Biochemist: The target is the septation regulator SpoVG from Bacillota, and the binder is an 88-residue minibinder. Both sequences are numbered along the chain as shown.

Target sequence: MDISVRIRKITREGAVKAIASVTIDEMFVIHDIKVIAGKTGDFVAMPSKKVPNGSYLDIVHPIHQEFRDIIFKAVMEEYEKAAGSSKTPVAM

Starting binder, our first baseline: GELDEEEFNEIVIDVVKKYFKKNGKPSEEVLDDLAQYVEEGISVNSILYYYLGTVGPDMSYEKMYEKVQKLIEAIEEEYEKRLKEKNQ

Structure prediction before any mutation:
Amino acid sequence: MDISVRIRKITREGAVKAIASVTIDEMFVIHDIKVIAGKTGDFVAMPSKKVPNGSYLDIVHPIHQEFRDIIFKAVMEEYEKAAGSSKTPVAM
Amino acid sequence: GELDEEEFNEIVIDVVKKYFKKNGKPSEEVLDDLAQYVEEGISVNSILYYYLGTVGPDMSYEKMYEKVQKLIEAIEEEYEKRLKEKNQ
């Protein structure tokens, strides 16, 4: 299983630090995965939709811990590369 | 009727804080970010997995999933309760 990650946006405002896309086996892409700031460490939020009663609930999620850990590790590795650059590597 | 977004966010915050404060973990300092997460529209599922990971690092993902589903159910129950109170 091949996981590739593209950081779409890095933000310094609020709890959201980045927005990413995850491609699985060059065949399936998940957009709007978020890196979230937490006091015990950053975490990754799955894409979500606002239900009629106001909550944002996941529309897609890993079923097994192993796949959850694979996504988390891949997203954080790519985020750290992008955030560690003193210049935006793909901009200007 | 229905409750507005601010009323619903308050329910999420109240239910989730009550649950984790009873556990004594995570600390109130860590829980202080909950309101920001909810107000920014971050997935309730993802917020709960994050906090559950801080309470019991040995908790299996299957157990976390069960607790997340139960907490979402508790949020829904509290929503219906407050909606009834508003309509009476």
């Amino acid at each position: 299983m091949d996981i590739s990650v593209r950081i779409r946006k890095i933000t310094r405002e609020g709890a959201v630090k980045a927005i990413a896309s995850v491609t699985i086996d060059e065949m399936f892409v998940i957009h709007d995965i978020k890196v979230i700031a937490g006091k015990t460490g950053d975490f990754v939020a799955m894409p979500s939709k606002k239900v009629p009663n106001g909550s944002y609930l996941d529309i897609v999620h890993p079923i097994h811990q192993e796949f959850r850990d694979i996504i988390f590790k891949a997203v954080m590795e790519e985020y750290e590369k992008a955030a560690g650059s003193s210049k935006t590597p793909v901009a200007m | 009727g229905e409750l507005d977004e601010e009323e619903f966010n308050e329910i999420v915050i109240d239910v989730v804080k009550k649950y984790f404060k009873k556990n004594g973990k995570p600390s109130e300092e860590v829980l202080d970010d909950l309101a920001q997460y909810v107000e920014e529209g971050i997935s309730v599922n993802s917020i709960l997995y994050y906090y559950l990971g801080t309470v019991g690092p040995d908790m299996s993902y299957e157990k976390m999933y069960e607790k997340v589903q139960k907490l979402i159910e508790a949020i829904e129950e509290e929503y219906e309760k407050r909606l009834k109170e508003k309509n009476q």

Every structure and every binding effect discussed here is computed, not measured. The first mutant carries two edits, F to R at position 8 and S to Y at position 43. In the baseline, F8 on helix 1 lies against the target's N53, G54 and S55, while S43, in a loop, hydrogen-bonds to the target's D58. What happens?

Structural biologist: The modelled interface deteriorates badly, so the starting design remains the baseline. Neither new side chain has a position the model is sure of, so no replacement contacts can be read. R probably brings an unhelpful charge to a spot where an aromatic ring packed, and Y is far bulkier than S. The edits came together, so the blame can't be divided.

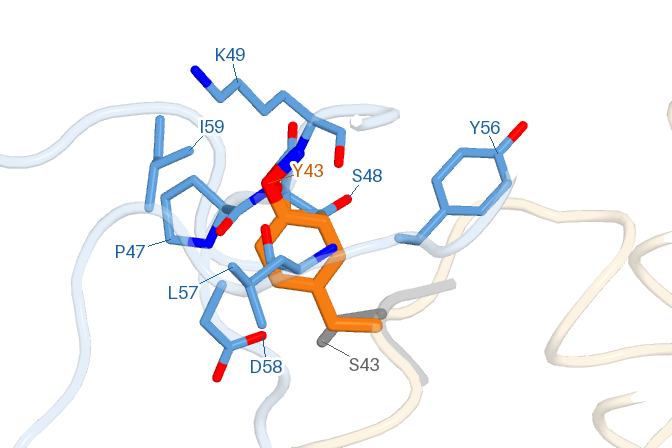
S to Y at position 43, near target residues S48, Y56, L57 and D58, with the old side chain in gray, the new one in orange and the target in blue. Throughout, dashed lines are the polar contacts of just the one model drawn; the discussion ignores those that don't recur across predictions.

Biochemist: Next, V to A at position 12 and E to L at position 40. V12 on helix 1 only grazes the target's S55. E40, on helix 2, packs against G14 and A15 of the target, and its side chain hydrogen-bonds to the backbone of A15.

Structural biologist: This pair is predicted to weaken binding by a wide margin, and the baseline stands. The model places neither new side chain reliably. L is nonpolar and cannot make E40's hydrogen bond, which may be part of the cost, but the shared trial leaves A12's role open.

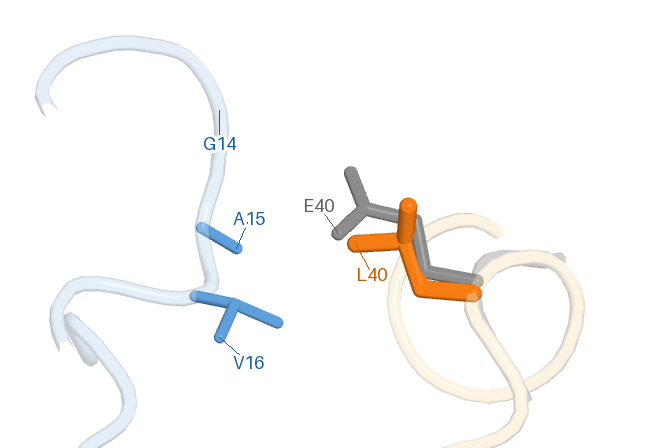
E to L at position 40, beside target residues G14, A15 and V16.

Biochemist: Now a single edit, E to I at position 2. E2 sits in a loop near the start of the chain and has no lasting contact with the target.

Structural biologist: The edit is expected to hurt, though less severely than the two pairs before it, and it is not kept. I2 finds no lasting contact either, and elsewhere the binder's S46 even gains a hydrogen bond to the target's D58. The contacts don't explain this result.

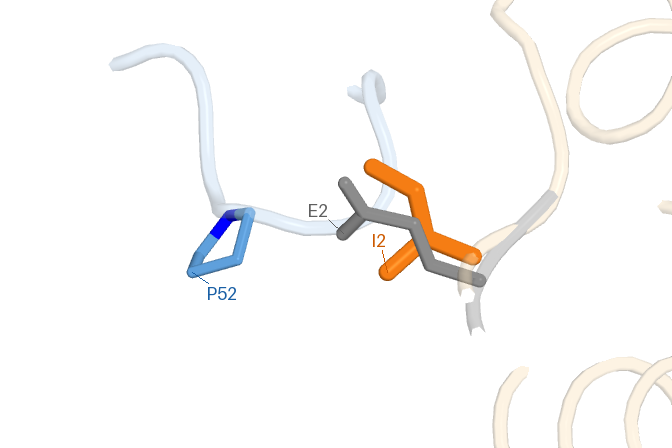
E to I at position 2, with the nearby target residue P52.

Biochemist: E to W at position 5, then. E5 is on helix 1, where it packs on the target's K50 and forms a salt bridge with it.

Structural biologist: A large predicted loss, so E5 stays. Oddly, W5 touches more of the target than E5 did: K50, G54 and Y56. The binder's Y65 also picks up packing on the target's H61. W can't form a salt bridge, which may matter, but added contact plainly doesn't guarantee a better prediction.

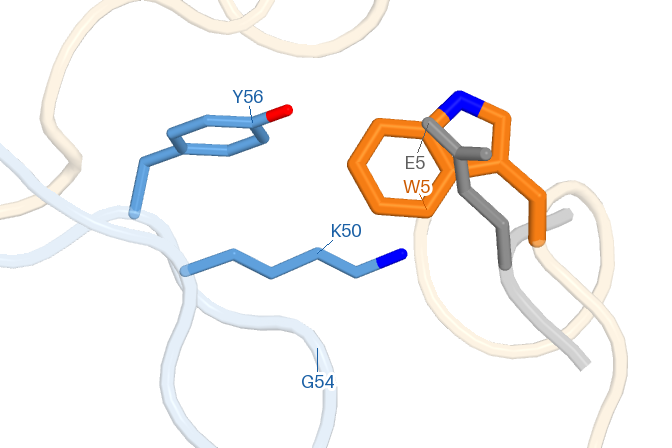
E to W at position 5, alongside target residues K50, G54 and Y56.

Biochemist: Back to position 40, this time E to M with nothing else changed. The baseline E40 still has its packing on G14 and A15 and its hydrogen bond to the backbone of A15.

Structural biologist: Again the modelled interface deteriorates sharply, and here the edit stands alone. M40 packs on the target's A15 and V16, but the hydrogen bond is gone. The binder's I42 loses its packing on V16, while S43 gains packing on L57 and S46 a hydrogen bond to D58. The likely reason is polarity: M offers grease where E offered a hydrogen bond.

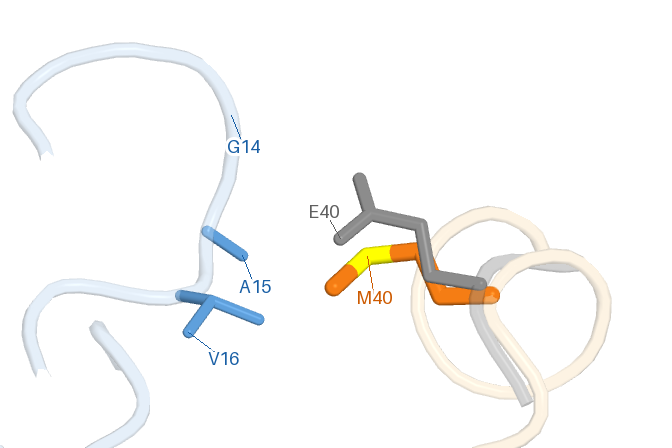
E to M at position 40, facing target residues G14, A15 and V16.

Biochemist: The next mutant has E to H at position 40 and Y to D at position 61. Y61, on helix 4, packs across the target's I63, H64, Q65 and R68, and its side chain hydrogen-bonds to the backbone of P62.

Structural biologist: Binding is predicted to weaken greatly, and neither edit is carried forward. H40 holds no steady contact, and D61 keeps only Q65. The binder's F8, I42 and V44 also lose packing, on the target's N53, V16 and L57 respectively. D is small and has no ring, so it probably can't cover what Y61 covered, though H40 may share the blame.

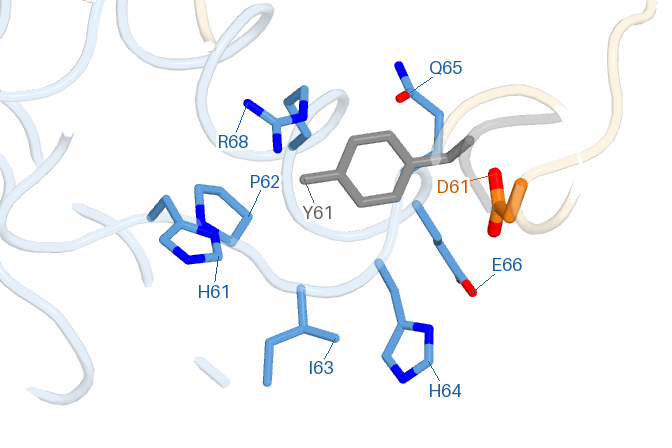
Y to D at position 61, among target residues P62, I63, H64, Q65 and R68.

Biochemist: Position 5 once more, now E to F. The residue being replaced is the one paired with the target's K50.

Structural biologist: The edit is expected to hurt, and by a lot, so the baseline is unchanged. F5 only brushes K50 and Y56. Nearby, the binder's N45 takes up packing on L57 as V44 gives it up. As with W, an aromatic ring can't replace the charge pairing with K50, which is a plausible but unproven cause.

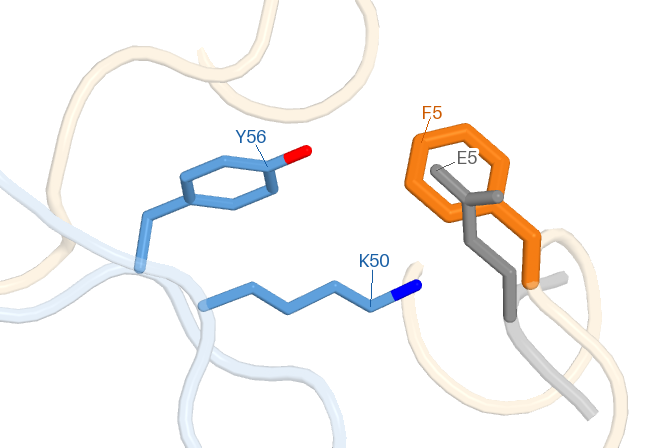
E to F at position 5, near target residues K50 and Y56.

Biochemist: Then D to E at position 33 with Y to Q at position 50. D33, on helix 2, forms a salt bridge with the target's K39. Y50, on helix 3, packs on G38 and F43, and its side chain hydrogen-bonds to T40 and to the backbone of K39 and T40.

Structural biologist: The prediction is much worse, and both edits are dropped. The model is unsure where either new side chain lies. Q is polar but lacks Y's aromatic ring, so lost packing is a reasonable suspicion. How much the change at 33 adds can't be told from this mutant.

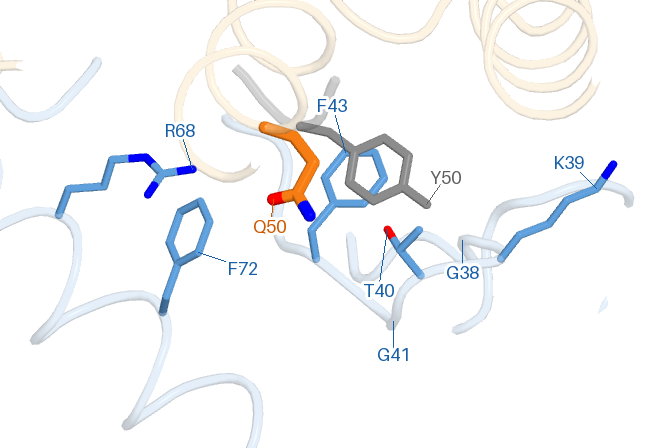
Y to Q at position 50, beside target residues G38, K39, T40 and F43.

Biochemist: V to L at position 44, a single edit at helix 3. V44 shares a backbone-to-backbone hydrogen bond with the target's Y56 and packs on L57.

Structural biologist: The modelled interface improves by a large step, and L44 joins the baseline. L44 keeps both the hydrogen bond and the packing, while the salt bridge between E5 and the target's K50 disappears from the model. The slightly larger greasy side chain may suit L57 better, but the contacts alone don't show why the gain is so big.

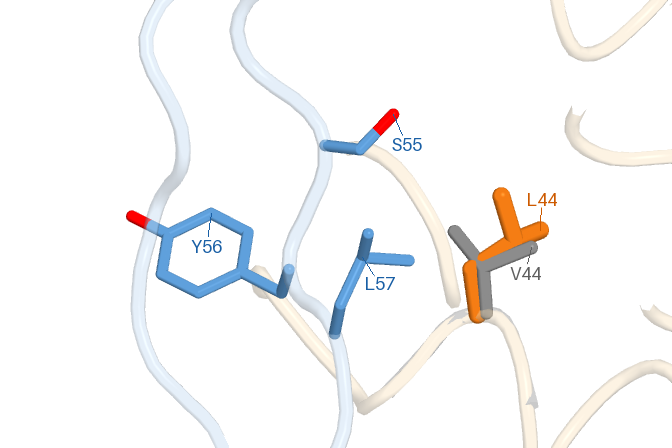
V to L at position 44, against target residues S55, Y56 and L57.

Biochemist: On that L44 baseline, take Y to W at position 65 with I to V at position 72, both on helix 4. Y65 lightly touches the target's H61, and I72 packs on L57.

Structural biologist: Together they are predicted to weaken binding, clearly but not drastically, so the baseline keeps Y65 and I72. W65 has no steady contact, V72 still packs on L57, and the binder's D33 adds packing on K39. V is a little smaller than I and may fill the space less well, but the two effects can't be separated.

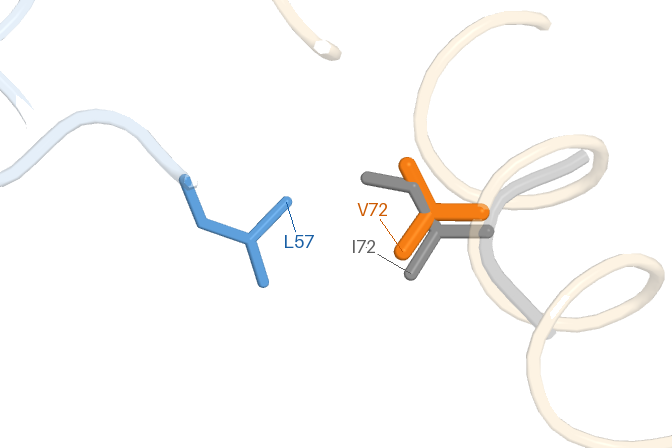
I to V at position 72, with target residue L57.

Biochemist: Another pair: S to T at position 43 and Y to L at position 50. S43 has its hydrogen bond to the target's D58, and Y50 its packing and hydrogen bonds around G38, K39, T40 and F43.

Structural biologist: A heavy predicted loss, and neither edit is kept. Both new side chains are poorly defined in the model. L can neither hydrogen-bond through its side chain nor offer a ring, so it is a likely contributor. T at 43 is a milder change, but its own effect stays unknown.

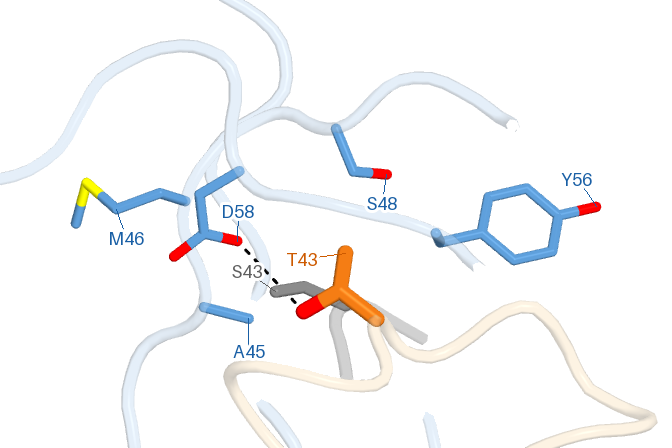
S to T at position 43, near target residues A45, M46, S48, Y56 and D58.

Biochemist: What about N to V at position 45 with E to Q at position 76? N45, on helix 3, packs on the target's D58 and hydrogen-bonds to its backbone through the side chain. E76, on helix 4, just reaches N53.

Structural biologist: The modelled interface deteriorates strongly, leaving the baseline as it was. V45 still packs on D58 but can't make the hydrogen bond, and Q76 has no steady contact. The binder's L44 loses its hydrogen bond with Y56 and its packing on L57, and I72 also leaves L57. Losing N's polar group is a likely factor, though Q76 came along with it.

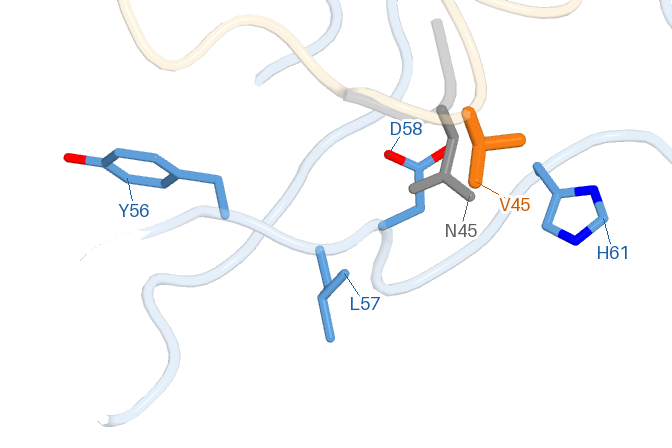
N to V at position 45, around target residues Y56, L57, D58 and H61.

Biochemist: D to E at position 33 now appears by itself. D33 holds the salt bridge with the target's K39.

Structural biologist: It is expected to hurt, to a moderate degree, and D33 stays. E33 packs on K39 and its side chain hydrogen-bonds to K39's backbone, but the salt bridge is no longer seen. The binder's V30 and I42 lose packing on T40 and V16, while L44 gains some on S55. The charge is the same, so the extra length of E is the likely problem.

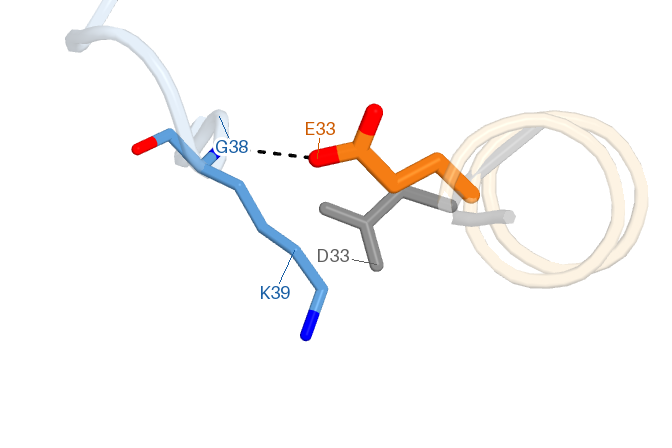
D to E at position 33, beside target residues G38 and K39.

Biochemist: E to D at position 76, alone. In the baseline, E76 makes only slight contact with the target's N53.

Structural biologist: Predicted binding is essentially level, so the edit isn't adopted. D76 does gain a hydrogen bond to N53, yet that brings no visible benefit. Both residues are acidic, which may be why the swap is tolerated.

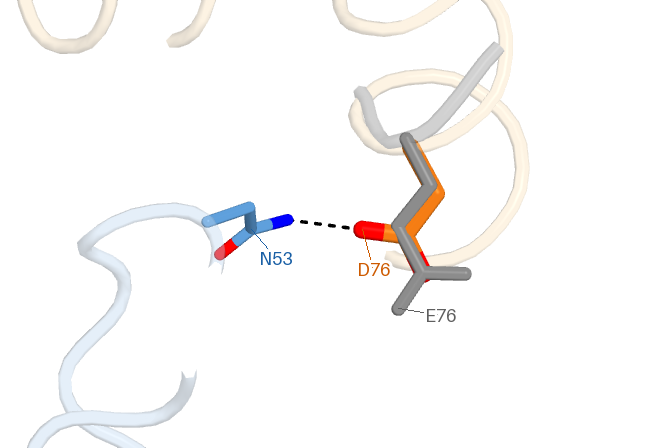
E to D at position 76, facing target residue N53.

Biochemist: Two edits again: F to V at position 8, and L back to V at position 44. F8 packs on the target's N53, G54 and S55; L44 bonds to Y56 through the backbone and packs on L57.

Structural biologist: The pair is predicted to strengthen binding, a plain gain, and the baseline now carries V8 and V44. V8 touches the same three residues as F8, and V44 keeps both of L44's contacts. The binder's S43 adds packing on L57, and E76 a hydrogen bond to N53. A smaller side chain at 8 may fit more easily, but this comparison can't split the credit.

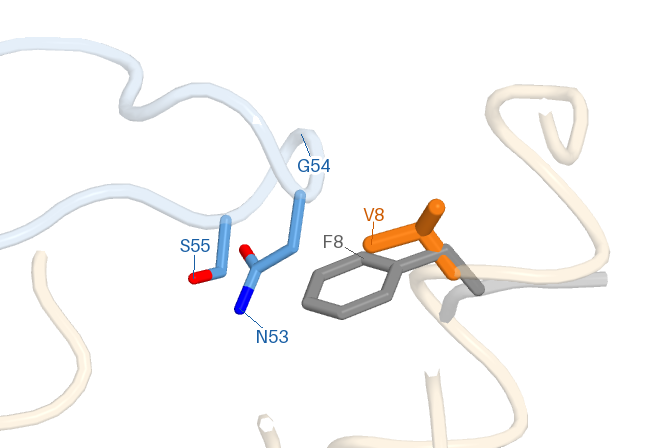
F to V at position 8, against target residues N53, G54 and S55.

Biochemist: With V8 and V44 in place, consider G to W at position 41. G41 is in a loop and has only faint contact with the target's S48 and Y56.

Structural biologist: The modelled interface is far poorer, and G41 is retained. W41 does pack on Y56, and the binder's S46 gains a hydrogen bond to D58, but E76 loses its bond to N53. Going from no side chain to the largest one probably crowds this loop.

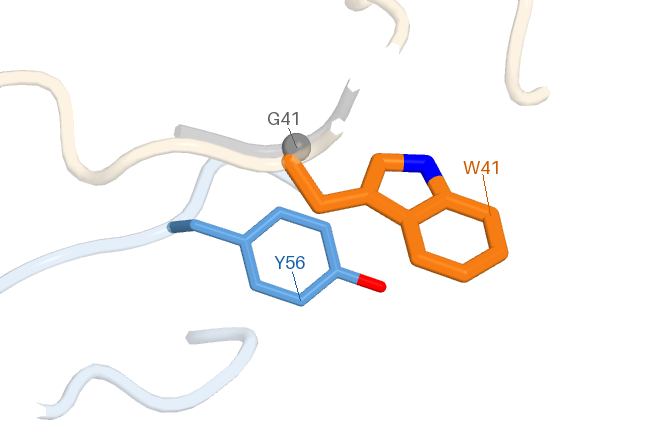
G to W at position 41, next to target residue Y56.

Biochemist: D to L at position 33, alone. D33 is again in its salt bridge with the target's K39.

Structural biologist: Binding is predicted to weaken severely, and the baseline holds. L33 has no well-defined place in the model. It is uncharged and can't pair with K39, the simplest explanation for the loss.

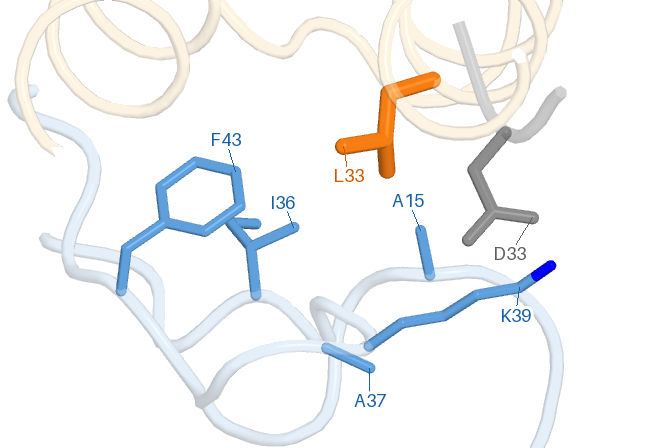
D to L at position 33, near target residues A15, I36, A37, K39 and F43.

Biochemist: Y to E at position 50, this time with no partner edit. Y50 still packs on G38 and F43 and hydrogen-bonds to T40 and to the backbone of K39 and T40.

Structural biologist: This edit is expected to hurt greatly, so Y50 stays. E50 keeps only packing on F43. The binder's V8 loses S55, V30 loses T40, and E29 loses its backbone hydrogen bond to K39. E has no aromatic ring, and its contacts in the model are a poor substitute for Y's.

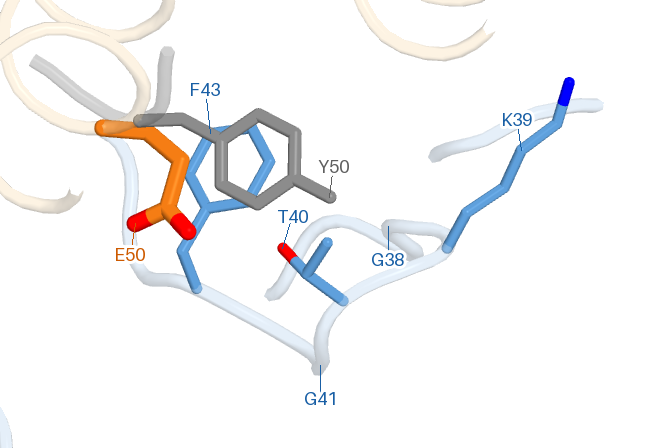
Y to E at position 50, among target residues G38, K39, T40, G41 and F43.

Biochemist: And V to W at position 12? V12 merely skims the target's S55.

Structural biologist: A steep predicted decline, and W12 is rejected. It packs on S55, but the binder's V8 loses its own packing there, and E76 loses its hydrogen bond to N53. W is much larger than V and probably displaces its neighbor.

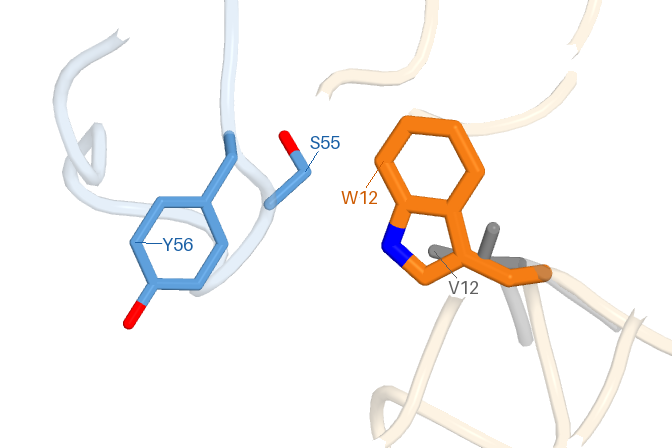
V to W at position 12, beside target residues S55 and Y56.

Biochemist: Which design is best overall, then?

Structural biologist: The one with V8 and V44. Position 44 went from V to L and back, so F to V at position 8 is its only difference from the start, and the predicted gain over the start is large.

Final binder sequence: GELDEEEVNEIVIDVVKKYFKKNGKPSEEVLDDLAQYVEEGISVNSILYYYLGTVGPDMSYEKMYEKVQKLIEAIEEEYEKRLKEKNQ

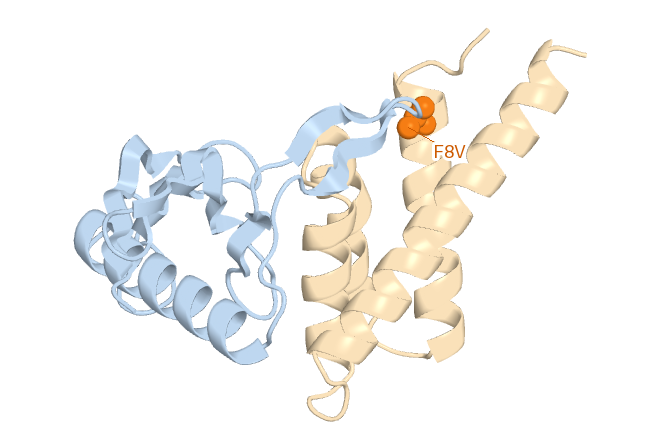
The whole final complex, with the target in pale blue, the binder in pale orange and the side chain that differs from the start as orange spheres.

Biochemist: What does this target want from a binder?

Structural biologist: The predictions favor Y at position 50, with a ring against G38 and F43 and a hydroxyl for the K39 and T40 stretch. Q, L and E all fare far worse there, though only E was tried alone. They favor D at 33 to pair with K39: E is worse and L much worse. At 40 they favor E, bonded to the backbone of A15; M alone is costly, and L and H fail in pairs.

Beside N53, G54 and S55, a compact V at 8 looks better than F, and R looks poor, though it was tested only with another edit. Position 44 favors a modest greasy residue against L57. L beat V while F8 was present, but L44 with V8 is untested.

N45, Y61 and S43 also appear worth keeping, with more doubt, because their replacements always came in pairs. At 76, E and D look equivalent.

As for what to avoid, the predictions disfavor W at 12 or 41, and W or F at 5. The reason at 5 is unclear, since the final model lacks the E5 to K50 salt bridge too. The broader lesson is that bulky side chains can gain contacts and still score as worse binders in the model, so fit and well-matched polar partners seem to count for more than contact alone.